The starting design was a 121-residue nanobody set against a RelE-family toxin from a Nocardioidaceae toxin-antitoxin system. It lay across an alanine-rich helical face, with CDR3 reaching toward a neighbouring loop.

Target sequence: MKTEPHISGSAQNDIAHALEWSFETFGAAAEARYAALVAAAIAHAAQGPDGLGFKKRAELPGDVLSWHLSQSIMHSAGGRVRKPRHVLICRWVGDQLQVARLLHEVQDPALNFDPTTDWA

Starting nanobody: QVQLVESGGGSVQAGGSLRLSCAASGVIKSILRMGWFRQAPGKQREFVAAIHVLIDIGYYADSVKGRFTITRDNAKNTMYLQMDSLKPEDTAVYYCNAVGANESGTLYEYWGQGTQVTVSS

The two are predicted to dock like this:
């Protein structure tokens, strides 16, 4: 892939909050593993729009896809995250993957994703 | 296998700024996260800030959010902590920390020797 993924301000904030929670709950080693998994998932998803881990989110406006972090557990450095709970909210603009959010799997994207602001 | 060397500590008046540096050497490809902790006399070591190498996103303890900024220079394997609007409560020994992993996924922690930051009122 030639075009680097775009990680929005909202997605960066989501990532920071998830890592803070992982640190508080399970300590520095778990936080480091989760960060590596997030990075691996973004790189894995960015390999192409036909990746098997994408799920079409027809209930959301636009051509929105999701990528559950569990699809990438074998791609991360630092060992395996046992049961990741987060989902990337993504789209393709040309050959660039864009990430708008990192949501916990129990969060309803229709209630927690704003297509007018979360892509920036 | 990883060595961390801190620099940039010193004394400053309240409201002032300091910039800490932590240079990493050795088997640096294994580093996943770098960060700063601090310890004031008679207190427990506390988290200050961290930056994750692969995603290049920093995060901060609540007590320093908005005042401290952590960055990393990938080319030099050096992490920086910009400390602005310093308060006497920031007085502490600041330790650079790194977490790395071997090929089997075992995590290792590495610590610097610490650098003193003193903020006078």
């Amino acid at each position: 892939m030639k075009t680097e993924p775009h990680i929005s301000g909202s997605a960066q904030n989501d990532i920071a909050h998830a890592l803070e929670w992982s640190f508080e709950t399970f300590g520095a080693a778990a936080e480091a593993r989760y960060a590596a998994l997030v990075a691996a998932a973004i790189a894995h998803a960015a390999q192409g729009p036909d990746g098997l881990g994408f799920k079409k989110r027809a209930e959301l406006p636009g051509d929105v896809l999701s990528w559950h972090l569990s699809q990438s557990i074998m791609h991360s450095a630092g060992g395996r995250v046992r049961k990741p709970r987060h989902v990337l909210i993504c789209r393709w603009v040309g050959d660039q993957l864009q990430v708008a959010r990192l949501l916990h799997e129990v969060q309803d994207p229709a209630l927690n994703f704003d297509p007018t602001t979360d892509w920036a | 296998q990883v060595q961390l060397v801190e620099s940039g500590g010193g004394s400053v008046q309240a409201g002032g700024s300091l910039r800490l540096s932590c240079a990493a050497s050795g088997v640096i490809k294994s580093i996943l996260r770098m960060g700063w902790f601090r310890q004031a006399p008679g207190k427990q070591r506390e988290f200050v800030a961290a930056i994750h190498v692969l995603i290049d996103i920093g995060y901060y303890a609540d007590s320093v959010k908005g005042r401290f900024t952590i960055t990393r220079d990938n080319a030099k394997n050096t992490m920086y902590l910009q400390m602005d609007s310093l308060k006497p409560e920031d007085t502490a020994v600041y330790y650079c920390n790194a977490v790395g992993a071997n090929e089997s996924g075992t995590l290792y922690e590495y610590w610097g020797q610490g650098t003193q930051v003193t903020v006078s009122s």

Residues are numbered sequentially along each chain, not by an antibody scheme. All structures and outcomes here were computed from models of the interface, and none was measured.

From CDR1, the binder's Arg33 formed a salt bridge with target Glu31, which also hydrogen-bonded to His52 and Tyr59 of CDR2. The binder's Leu54, Ile55 and Ile57 lay along the helices, and its framework residue Phe47 met target Phe23. In CDR3, Val99 rested on target Ala32, and Leu107 on target Ala29, Arg33 and Gly78. Each mutant was built on, and compared with, the best design so far, called the reference.

The first mutant, I57L, changed a CDR2 isoleucine that packed against target Gln12 and Ile15. With the starting design as the baseline, the edit lowered predicted affinity and was dropped. The mutant could not be placed confidently, so its contacts are unknown. Leucine branches one carbon further from the backbone than isoleucine, and that shape may have fitted poorly.

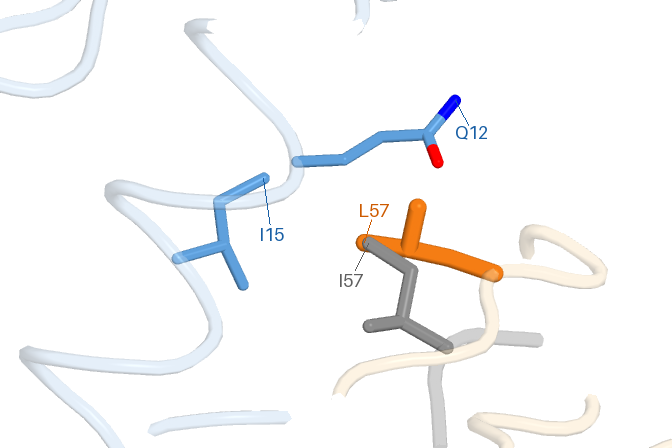
I57L beside target Gln12 and Ile15, with the old side chain in gray, the new one in orange and target residues in blue. Each close-up shows one of several predicted models, with close polar atoms joined by dashes; a bond that most other predictions lack is treated as absent in the text.

R33D replaced the CDR1 arginine paired with target Glu31. The target was predicted to find this mutant a far looser partner, and it was discarded. No reliable pose emerged, but the chemistry suggests a cause: a long, positive side chain had become a short, negative one, probably trading attraction to Glu31 for repulsion.

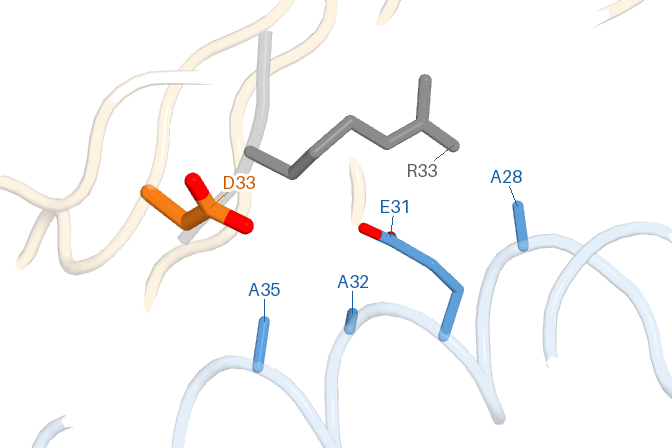
R33D with target Ala28, Glu31, Ala32 and Ala35.

L54E put an acid in place of the CDR2 leucine lying on target Ala36 and Ala39. It improved predicted binding and became the reference. The glutamate only grazed Ala39, and binder His52 stopped packing against target Glu31, so the contacts do not explain the gain. Perhaps the position was exposed enough to suit a side chain that favors water.

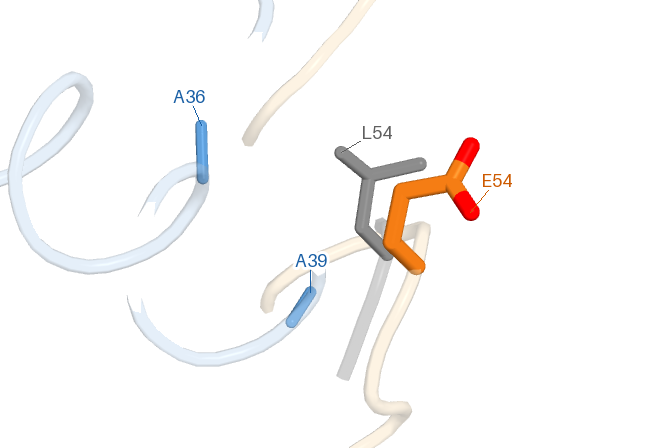
L54E with target Ala36 and Ala39.

I55V shortened the next CDR2 residue, which touched target Ala39. Against the new baseline, computed affinity fell, and isoleucine stayed. Valine still reached Ala39, but elsewhere binder Phe47 left target Phe23 and binder Tyr59 lost its hydrogen bond to target Glu31. Binder Asp62 now met target His17 and no longer crowded Glu20. Removing a methyl group may have shifted how the whole nanobody sat.

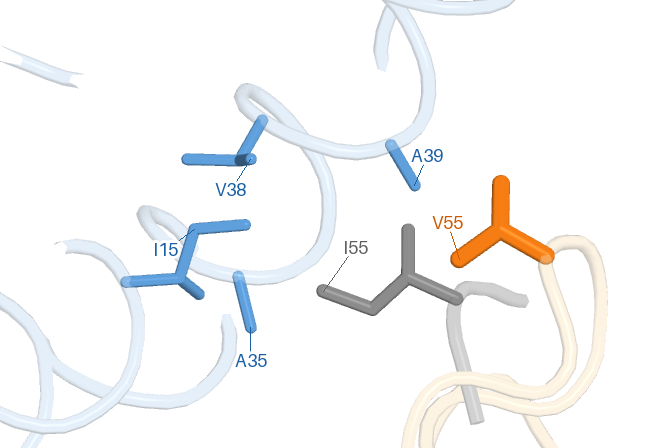
I55V with target Ile15, Ala35, Val38 and Ala39.

G58Y/G105M enlarged a CDR2 glycine that skimmed target Ala16 and a CDR3 glycine that skimmed target Gly78 and Gly79. The pair made the nanobody a looser partner in the model, and neither edit was kept. Tyr58 hardly reached target Gln12, while Met105 lay against target Ser76 and Ala77 and made a backbone-to-backbone hydrogen bond with Gly78. Either edit could have been responsible, since replacing glycine both adds bulk and restricts the backbone.

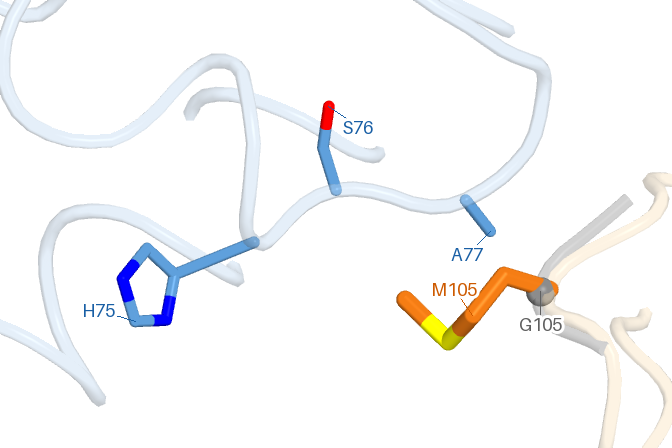
G105M with target His75, Ser76 and Ala77, the old binder laid onto the new pose.

G105F changed only that CDR3 glycine at the edge of target Gly78 and Gly79. It reduced predicted binding, so glycine remained. The phenylalanine did settle against target Ala77 and Gly79, a reminder that added contact need not help. A loop of such small residues probably offered little shelter for a large hydrophobic ring.

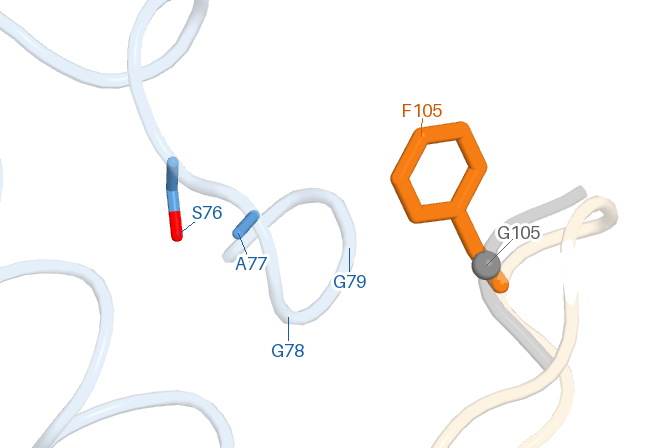
G105F with target Ser76, Ala77, Gly78 and Gly79.

H52V removed a CDR2 histidine that packed on target Leu19 and Ala35 and hydrogen-bonded to Glu31. The edit raised modelled affinity and joined L54E in the reference. Valine touched only Ala35, but binder Ile55 now reached target Ile7, and the backbone of binder Tyr60 hydrogen-bonded to target Glu20. Binder Asp62 had target Glu24 as its like-charged neighbour in place of Glu20. A compact nonpolar residue may have let CDR2 settle better, outweighing the lost hydrogen bond.

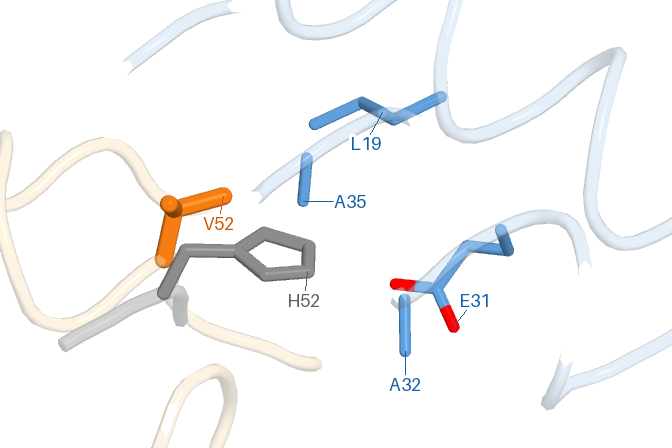
H52V with target Leu19, Glu31, Ala32 and Ala35.

Y59N replaced the CDR2 tyrosine that spanned target Ala16, Leu19, Glu20 and Glu31 and hydrogen-bonded to the last of these. The target was expected to hold this mutant far more loosely, and the edit was rejected. Asparagine kept Ala16 and Glu20 but lost Leu19 and Glu31. Although it can form hydrogen bonds, it was apparently too short to bridge the helices as an aromatic ring could.

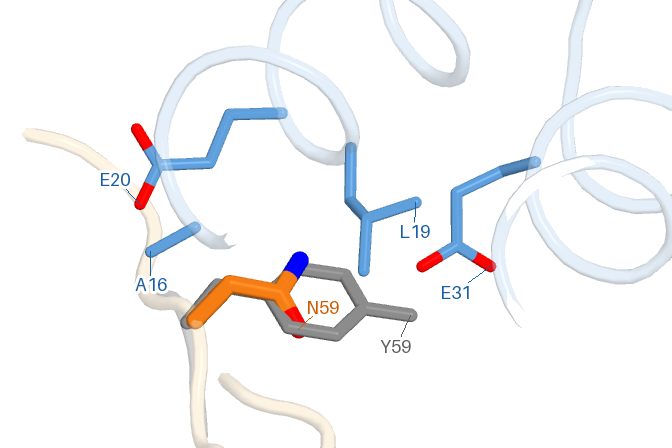
Y59N with target Ala16, Leu19, Glu20 and Glu31.

L32I/I57V altered a CDR1 leucine resting on target Ala36 and the CDR2 isoleucine that by then touched target Ile7, Gln12 and Ile15. Together they improved computed binding, and both were carried forward. Ile32 still met Ala36, while Val57 kept Gln12 and Ile15 but gave up Ile7. These contacts offer no clear explanation, and neither edit was tested alone. Valine does share isoleucine's branching next to the backbone, which the earlier leucine at 57 lacked.

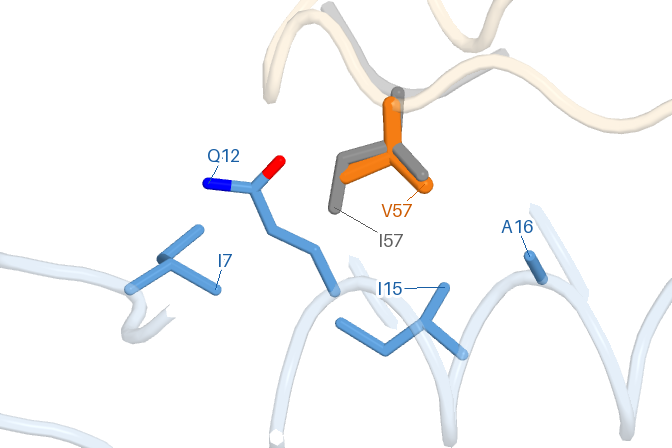
I57V with target Ile7, Gln12, Ile15 and Ala16.

I55A cut back a CDR2 side chain that now lay among target Ile7, Ile15, Ala39 and Ile42. Predicted affinity dropped far below the baseline, and Ile55 was retained. Alanine managed only a faint contact with Ile42. Valine had already fallen short here, so the likely reason is that this hydrophobic patch needed a side chain large enough to fill it.

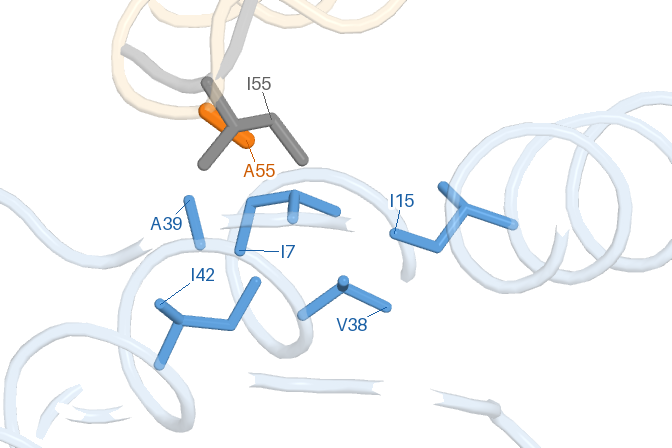
I55A with target Ile7, Ile15, Val38, Ala39 and Ile42.

G105D returned to the CDR3 glycine, whose backbone now hydrogen-bonded to that of target Gly78. The mutant was predicted to be a tighter partner and became the reference. Aspartate packed against target Gly79 without that bond, while binder Ala101 gained contact with target Ala77, and binder Leu107 with target Ala29. A short polar side chain may have steadied CDR3 while staying comfortable in water, as phenylalanine would not.

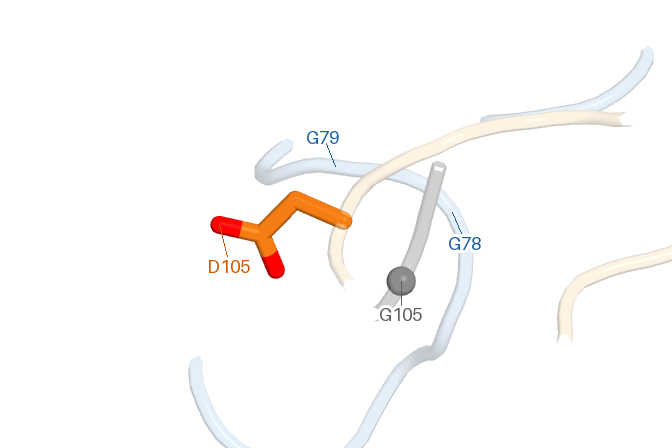
G105D with target Gly78 and Gly79.

Y59W/D105Q changed both the tyrosine bridging target Ala16, Leu19, Glu20 and Glu31 and the aspartate on target Gly79. It did essentially nothing to predicted binding and was not adopted. Trp59 covered the same residues and added target Phe23, but made no hydrogen bond to Glu31. Gln105 lay on target Ala77 and Gly78, bonding to the Gly78 backbone. Meanwhile, binder Tyr60 lost its bond to target Glu20, and binder Asp62 drew near that acid again. Both edits may have been neutral, or their effects may have cancelled.

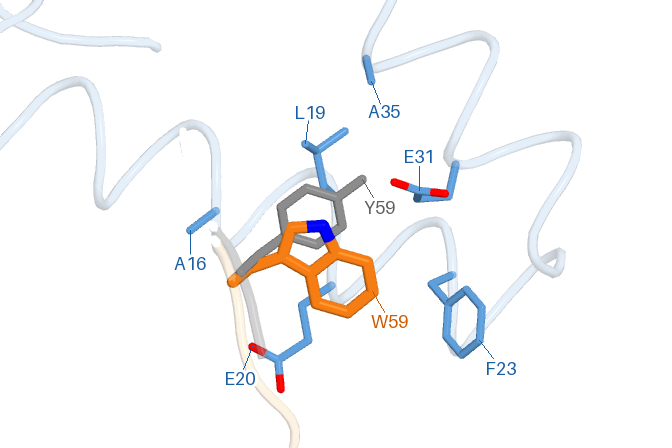
Y59W with target Ala16, Leu19, Glu20, Phe23, Glu31 and Ala35.

D105S exchanged the aspartate resting on target Gly79 for a smaller, uncharged residue. Modelled affinity stayed about at baseline, and the reference kept Asp105. Serine made only glancing contact with target Arg33, Gly78 and Gly79. This suggests that the earlier gain over glycine depended on neither a negative charge nor close packing by this side chain.

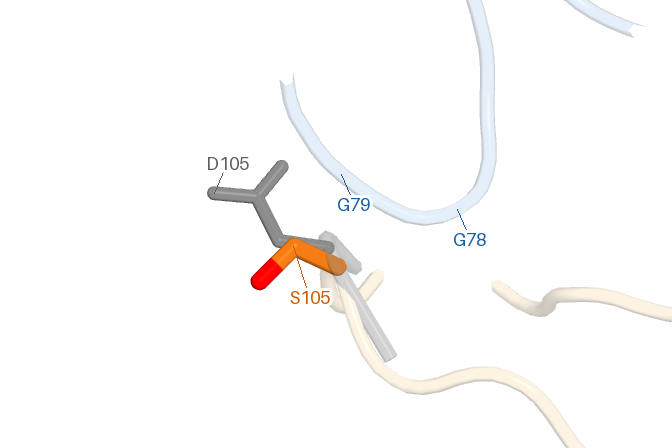
D105S with target Gly78 and Gly79.

S104D altered the adjacent CDR3 serine, which just brushed target Gly78. The target was predicted to find the nanobody a largely unchanged partner, so serine stayed. Asp104 had no consistent contact with the target, although binder Asp105 now packed on Gly78 and hydrogen-bonded to its backbone. Position 104 probably faced mostly solvent, where an added charge mattered little.

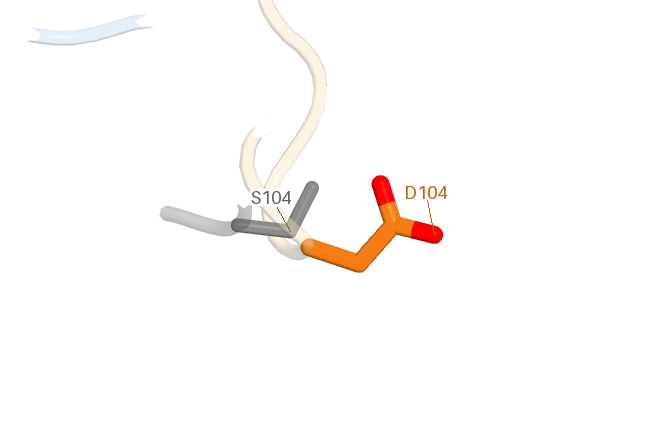
S104D, with no target residue close enough to be drawn.

V99I added a methyl group to the CDR3 valine sitting on target Ala32. It improved predicted binding and entered the reference. Isoleucine covered target Ala28 as well as Ala32, and binder Asp105 gained packing and a hydrogen bond at target Gly78. Those Asp105 contacts had also appeared with S104D to no benefit, so fuller coverage of the alanines is the likelier cause.

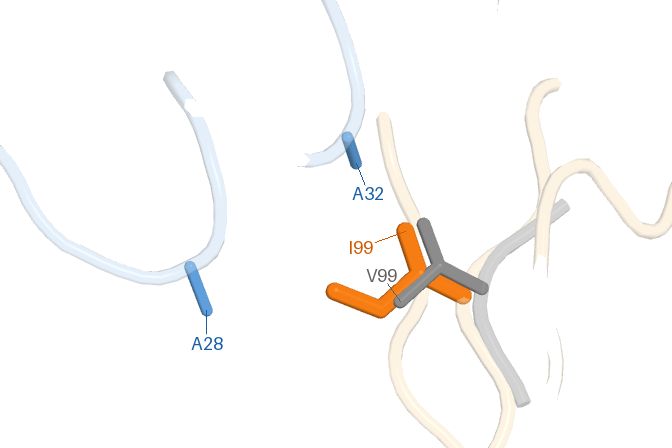
V99I with target Ala28 and Ala32.

D105T replaced an aspartate that now touched target Gly78 and Gly79 and hydrogen-bonded to the Gly78 backbone. Computed affinity remained near the baseline, and the edit was not taken up. Threonine retained only the Gly79 contact. As with serine, a small polar residue seemed sufficient, and the hydrogen bond appeared dispensable.

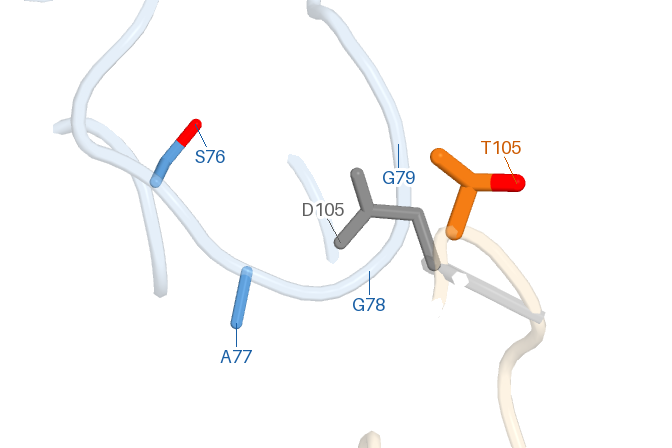
D105T with target Ser76, Ala77, Gly78 and Gly79.

L107S changed the CDR3 leucine lying against target Ala29, Arg33 and Gly78. The resulting nanobody was a looser partner in the model, and leucine was kept. Serine scarcely reached Gly78, and binder Asp105 also stopped packing there. Leucine had probably supplied a nonpolar link between the target's helix and loop, helping to hold CDR3 in place.

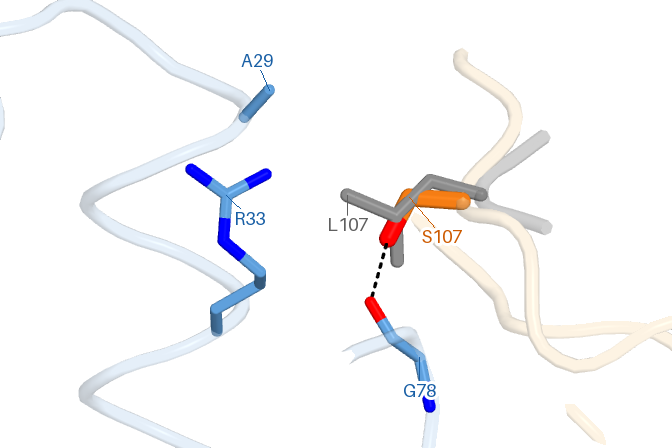
L107S with target Ala29, Arg33 and Gly78.

The best design overall carried L32I/H52V/L54E/I57V/V99I/G105D. It was predicted to bind far better than the starting nanobody, with a confidently modelled interface.

Final sequence: QVQLVESGGGSVQAGGSLRLSCAASGVIKSIIRMGWFRQAPGKQREFVAAIVVEIDVGYYADSVKGRFTITRDNAKNTMYLQMDSLKPEDTAVYYCNAIGANESDTLYEYWGQGTQVTVSS

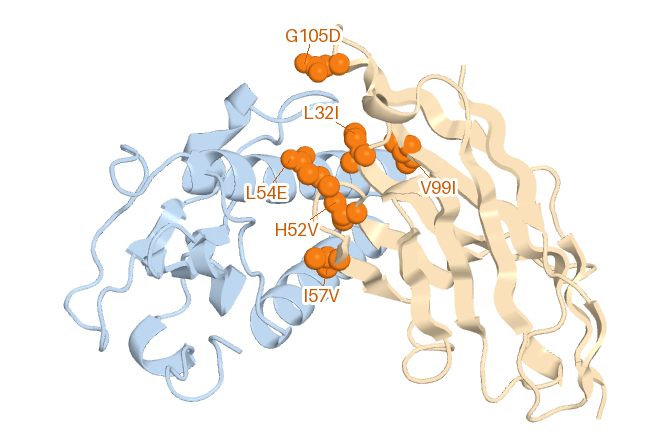
The whole final complex, with the target in pale blue, the binder in pale orange and the side chains that differ from the start as orange spheres.

For this target, the predictions favored well-fitted nonpolar side chains over the helices, with a few polar anchors. The binder positions that appeared to carry the interface were Arg33, with its positive charge at target Glu31; Ile55, filling the patch around target Ile7 and Ala39; a large aromatic at 59, reaching from target Ala16 to Glu31; and Leu107, between helix and loop. Tyrosine served at 59, and tryptophan matched it only in a double mutant. In the final model, framework Phe37 and Phe47 also met target Phe23, while Tyr60 and Lys65 engaged target Glu20, though none of these binder residues was varied.

Around that core, the predictions preferred valine over histidine at binder position 52, isoleucine at 99 over the target's alanines, glutamate over leucine at 54, and a small polar residue at 105. Ile32 and Val57 were favored as a pair. The models argued against an acid at 33, leucine at 57, a bulky hydrophobic group at 105, and smaller side chains at 55, 59 or 107.